# Design review: a minibinder against hydrogenase maturation factor HypA

Target, bacterial HypA: MHELSIATGLVETAVRSAVANGASRVLRVNVRIGSLSGVEPEALSFCFPIAARETVCEGAELHLDMIPAAGTCPKCGARSEVRDLLVPCPGCGEWPLSVEGGREMQLESLEVT

Starting binder, 63 residues: NPNPIEEFSYPKGGRIPFVYLSEETTRAELEDTRAKTISGENPFAKPDAALARIDALLAAKDQ

Predicted complex (target, then binder):
């Protein structure tokens, strides 16, 4: 299960960092997820509590910051947020857009006690 | 990549940010991070290791 493997890795990193910093519990895990990463946020949110069981992350809130990609039209230069590679230029209809970013999948921060 | 490169040290409680330093990190970002580590503004868990990593990345850009 792709999202379960992702959740397991996030929890492992969060636990290691929390322990290294002398924290007793993780209250929230903040994650940056690119809109083009292929990660389903609802699936990841479902898998996270499963991966967090019996760790200092148990019961922690998962917060996902969904980061859109930036698209640039090669014809007219218009810039837009891209959430789907099949979306044409909103200004002139040209397709495909030049796309940057949107593939993030990384821990941003933890809230701990 | 869910694994951070560098992480901040906190004595207890609060927020632990994750910092990602790689060959793709710009010189400006590396130099800013370096200055903030020396000043204590960035309280990395292992500041000497963080400085060594930053210096290695800066040296690689000069090649």

The site on HypA has two parts. A helix presents T13, R16, S17, A18, A20 and N21, and beside it a strand running from Q106 to V112 offers backbone groups and a mix of hydrophobic and polar side chains. Nothing here has been measured: all structures and all effects on binding are a model's predictions.

Each mutant is made from the incumbent, the best design so far, and compared with it. The first incumbent is the starting binder, which the model cannot place reliably on HypA.

## The binder's N-terminal loop and strands

The P2L variant is predicted to bind about as strongly as the start and is not kept. Leucine frees the backbone and adds hydrophobic surface in the binder's N-terminal loop, but neither version settles into a dependable pose.

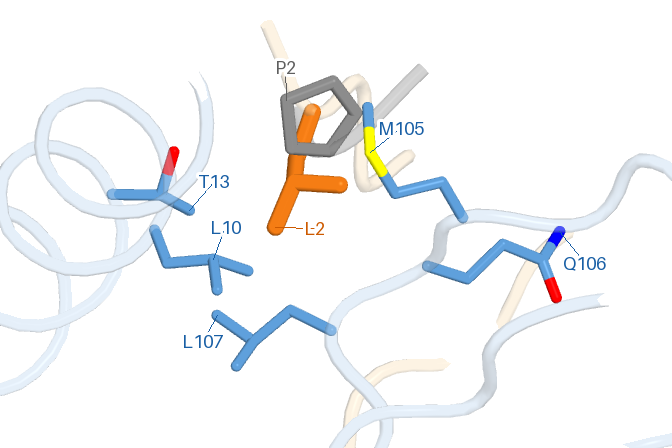
P2L, with the old side chain in gray, the new one in orange, and target residues including T13, Q106 and L107 in blue. The close-ups each come from a single predicted structure, whose polar contacts are dashed; only those that persist from model to model count as bonds in the text.

Computed for R15S/I16V/F18M: weaker binding, so the start stays. The swaps remove a positive charge, a methyl group and an aromatic ring from the binder's second strand. With no trustworthy pose before or after, contacts cannot explain the drop.

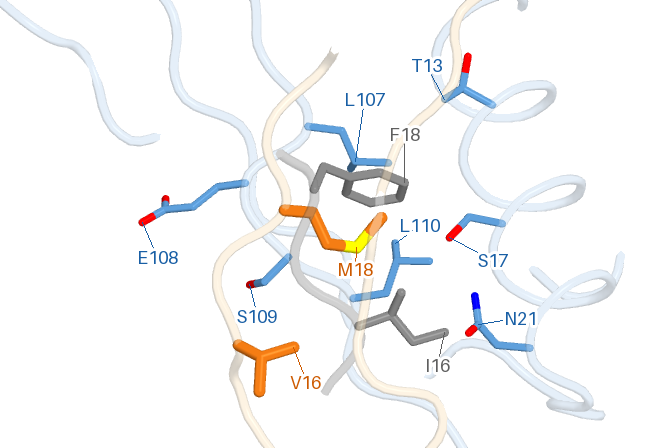
F18M and I16V, with target T13, S17, N21 and L107 to L110.

In the model, S9H leaves the binder about as sticky as before, and it is set aside. The histidine, on the binder's first strand, finds no consistent partner on HypA.

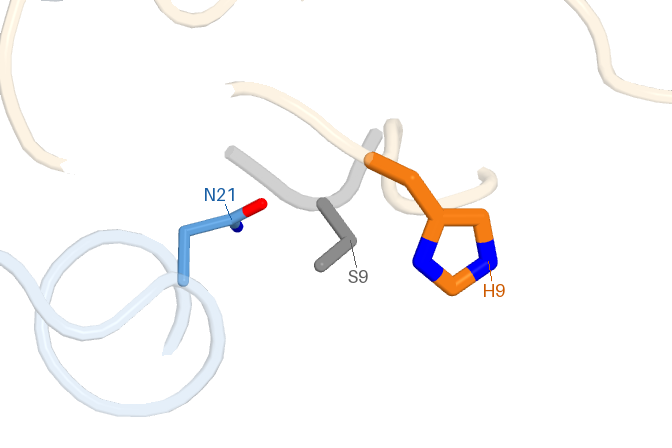
S9H, with target N21.

As for P4D/R15M/F18K, the mutant is predicted to bind more loosely and is dropped. It adds an acid to the N-terminal loop and moves a positive charge along the second strand at the expense of the ring. Placement remains uncertain, and no single swap can be blamed.

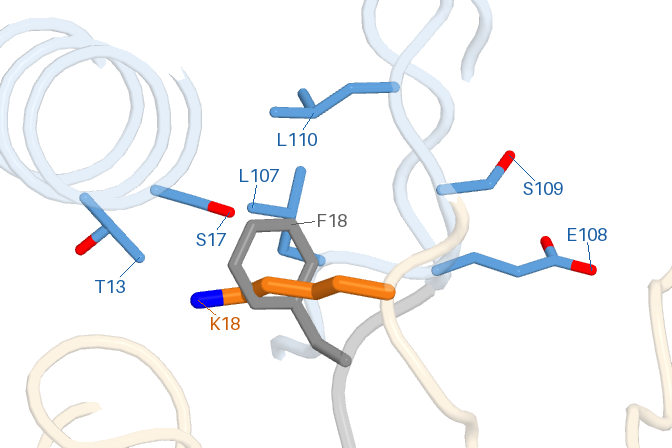
F18K, with target T13, S17 and L107 to L110.

Mutant G13A/R15A/I16V has diminished predicted binding, so the start remains the incumbent. A loop glycine gives way to a less flexible residue and two second-strand side chains shrink, again without a pose firm enough to interpret.

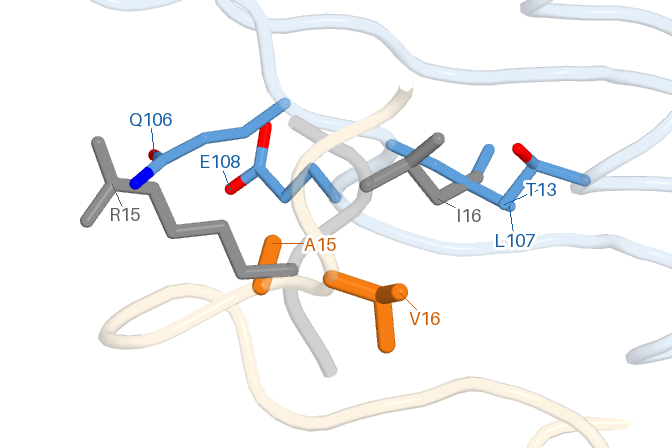
I16V and R15A, with the old binder laid onto the new pose, and target T13 and Q106 to E108.

The P17H variant is predicted to bind far more strongly, and it becomes the incumbent. The binder now has a defined pose, yet H17, on its second strand, only grazes target E108 and S109. The likely gain is the removal of proline, which lacks an amide hydrogen and fits poorly in a regular strand. With it gone, neighbouring binder residues I16 and F18 make backbone hydrogen bonds to target L110 and E108, respectively.

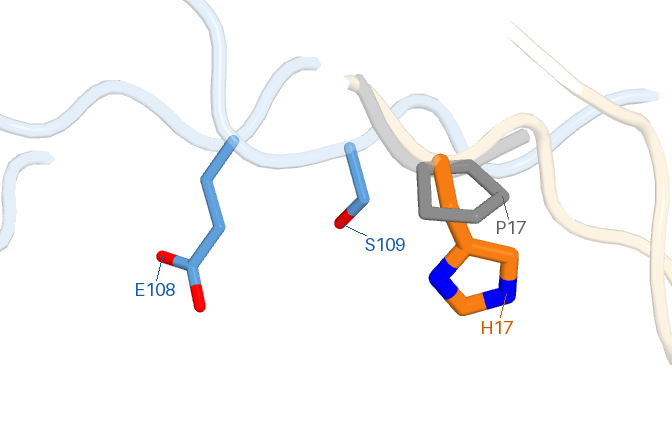
P17H, with target E108 and S109.

## The strand pairing and its surroundings

Computed for R15V: essentially unaltered binding, and arginine stays. Binder R15 lies against target E111 and forms a salt bridge with it, whereas valine only brushes target S109, L110 and E111. The salt bridge may be worth little, or valine's preference for strands may offset its loss.

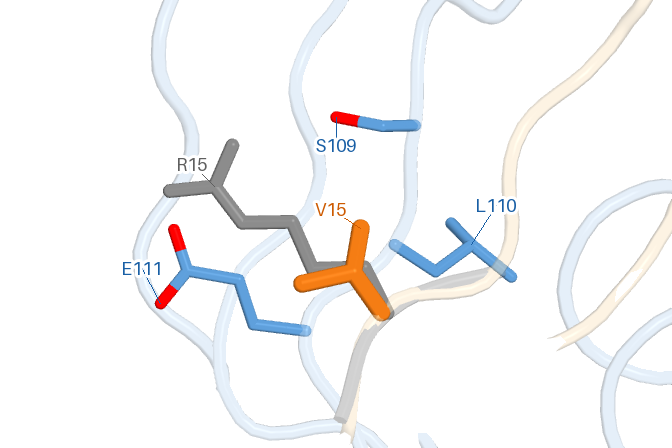
R15V, with target S109, L110 and E111.

In the model, A28E/A45P/K46Q renders the binder stickier, and all three swaps carry forward. Binder positions 28, in the first helix, and 46, in a loop, have no lasting target contact before or after. Binder A45 skims target A20 and N21, and P45 skims only N21. These contacts do not explain the gain; a stiffer loop or a more negative net charge might contribute.

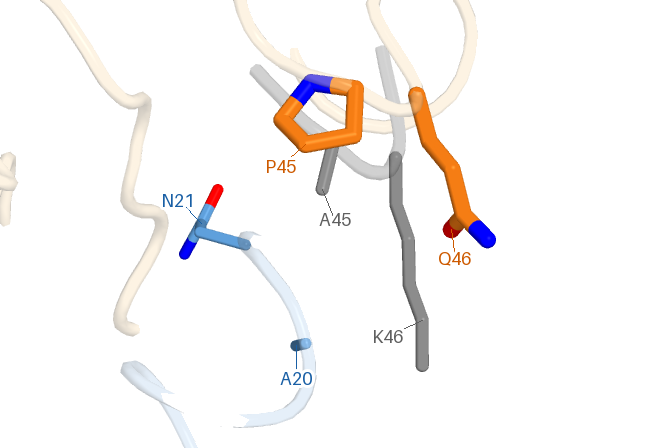
A45P and K46Q, with target A20 and N21.

As for F18Y, it is expected to bind much like the incumbent and is not adopted. Both rings rest on target S17, L107, S109 and L110. Tyrosine adds a hydrogen bond to S17, and binder I16 gains contact there too. Against that, position 18 loses its packing and backbone bond with target E108, binder S9 its bond to S17, and binder E7 its salt bridge with target R16. The gains and losses plausibly cancel.

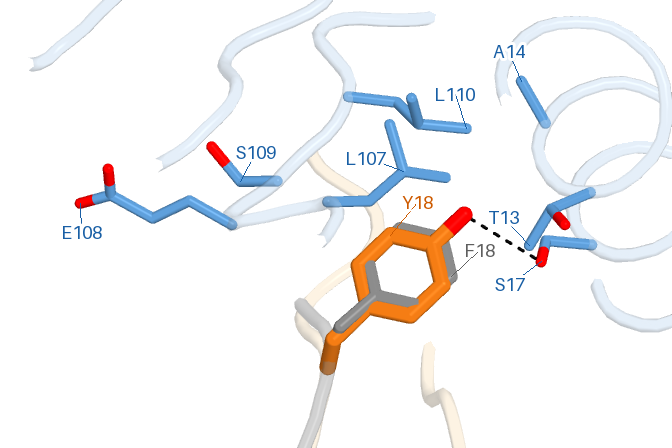
F18Y, with target T13, A14, S17 and L107 to L110.

Mutant I16S roughly preserves predicted binding, and the incumbent stands. Binder I16 nestles against target A18, N21, L110 and V112 and pairs with the L110 backbone. Serine instead hydrogen-bonds to N21 and pairs with the V112 backbone. The pose changes, so the tie may reflect an alternative fit and does not show that isoleucine is dispensable in the original one.

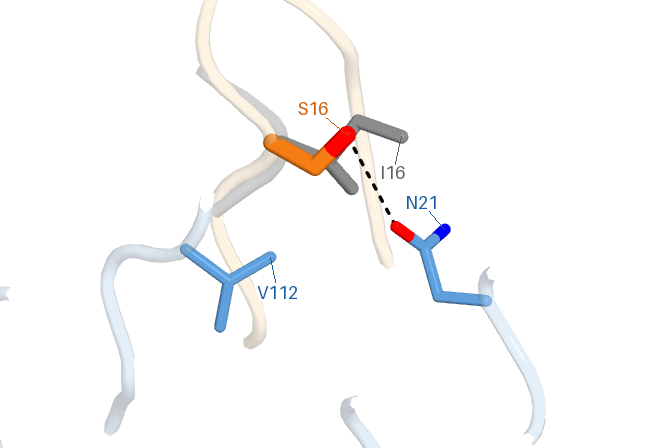
I16S, with the old binder laid onto the new pose, and target N21 and V112.

## Around N21 of the target helix

The P11A variant is expected to bind more strongly and takes over as incumbent. Both residues, on the binder's first strand, sit against target N21, but alanine adds a backbone hydrogen bond to it. Restoring the amide hydrogen that proline lacks is a plausible cause. Binder R15 also gains packing on target S109, and binder P45 on N21, while binder F18 gives up its backbone bond and packing with target E108.

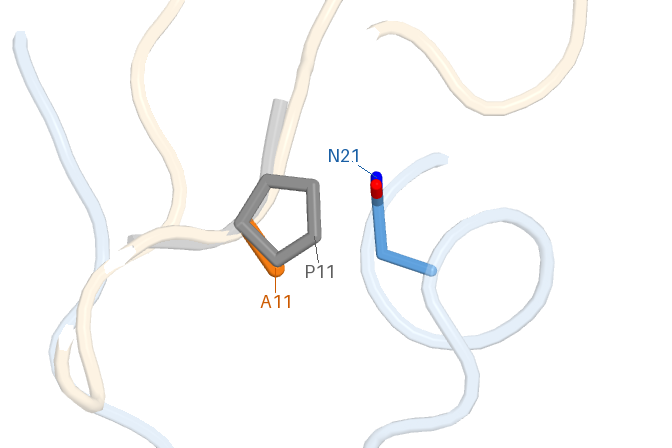
P11A, with target N21.

Computed for P45H: weaker binding, so proline stays. This binder loop residue trades contact with target N21 for contact with A20, and binder F18 regains its hold on target E108. Proline may help by shaping the loop against N21, although this does not establish that it drove the earlier three-swap gain.

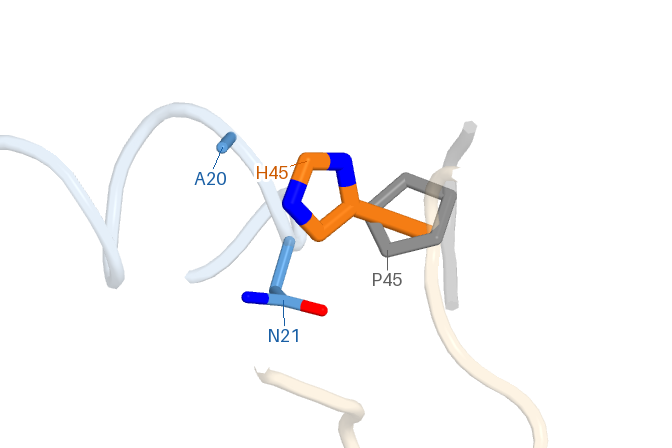
P45H, with target A20 and N21.

## Along the binder's second strand

In the model, I16M/F18N/Y20K renders the binder far less sticky, and it is discarded. In the incumbent, I16 and F18 span the target's helix and strand, while Y20 leans on target Q106 and hydrogen-bonds to the L107 backbone. The mutant has no reliable pose at all. Replacing two rings with polar side chains likely strips away much of the packing, but the swaps' shares cannot be separated.

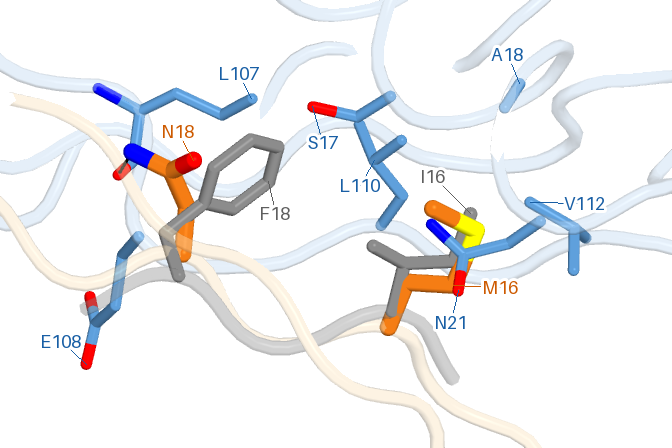
I16M and F18N, with target residues including S17, N21, L107, L110 and V112.

As for Y20N, it is predicted to bind more loosely, and tyrosine is retained. The short asparagine scarcely reaches target Q106 and loses the bond to the L107 backbone, though binder F18 recovers its contacts with target E108. This single swap suggests that tyrosine's reach and broad ring matter.

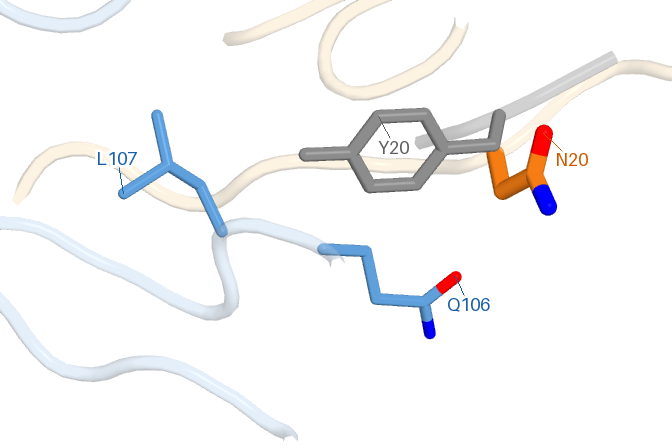
Y20N, with target Q106 and L107.

Mutant G14W/I16V/F18V has greatly diminished predicted binding and is dropped. Binder G14 pairs with the backbone of target V112, but W14 lies at the opposite end of that strand, against Q106 and E108, bonding to the L107 and E108 backbone. Binder V16 takes over F18's former contacts, and V18 meets target S17, N21 and V112. The binder strand appears to have turned around. Bulk at 14, smaller side chains at 16 and 18, or both could disfavor the original fit.

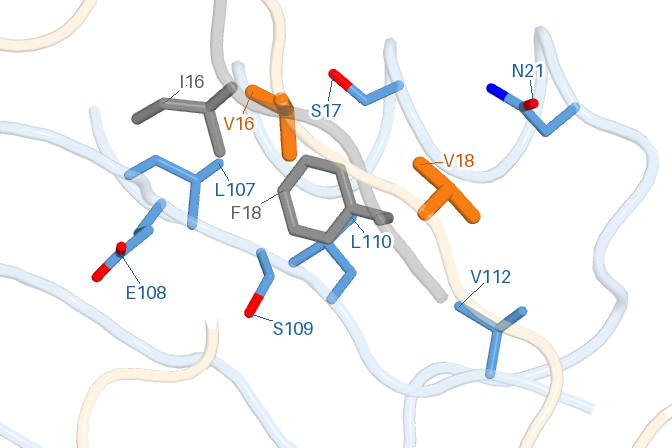
I16V and F18V, with the old binder laid onto the new pose, and target S17, N21, L107 to L110 and V112.

## The binder's first strand and the target helix

The S9D variant is predicted to bind less strongly, so serine stays. Both side chains hydrogen-bond to target S17 and N21, but the surroundings change. Binder E7 loses its salt bridge with target R16, and target N21 loses its bond from binder A11 and its packing with binder P45. Binder F18 regains its contacts with target E108. The larger, charged aspartate may nudge the first strand out of position.

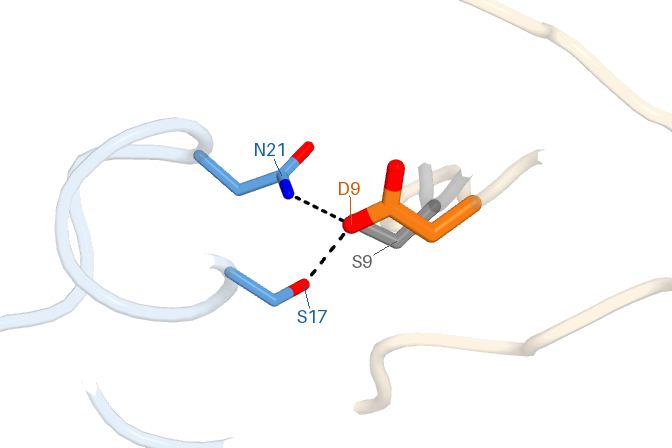
S9D, with target S17 and N21.

## The whole interface

The best design carries P11A/P17H/A28E/A45P/K46Q. It is predicted to bind far more strongly than the start, with a confidently modelled interface.

Final binder: NPNPIEEFSYAKGGRIHFVYLSEETTREELEDTRAKTISGENPFPQPDAALARIDALLAAKDQ

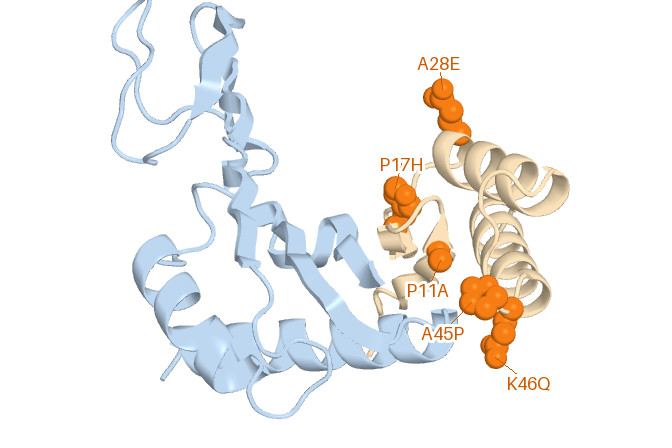
The final complex, with the target in pale blue, the binder in pale orange, and side chains that differ from the start as orange spheres.

The predictions favor a binder strand paired with HypA's strand, with backbone bonds from binder G14 to target V112 and from binder I16 to target L110. In this pose, hydrophobic I16 and an aromatic ring at binder position 18 bridge the target's helix and strand, and binder Y20 reaches target Q106 and L107. Binder R15 meets target E111, although valine does about as well.

Against the target helix, the favored binder has acidic E7 by target R16, a small neutral hydrogen-bonder at 9 for target S17 and N21, and alanine at 11 and proline at 45 against N21. Position 7 is never varied, so its role rests on contacts alone.

The predictions argue against proline at binder positions 11 and 17, aspartate at 9, asparagine at 20, histidine at 45, and combined swaps that strip the second strand's large side chains. They also discourage chasing a single hydrogen bond: the one between binder F18 and target E108 is absent from the best design and returns in several mutants computed to bind more weakly.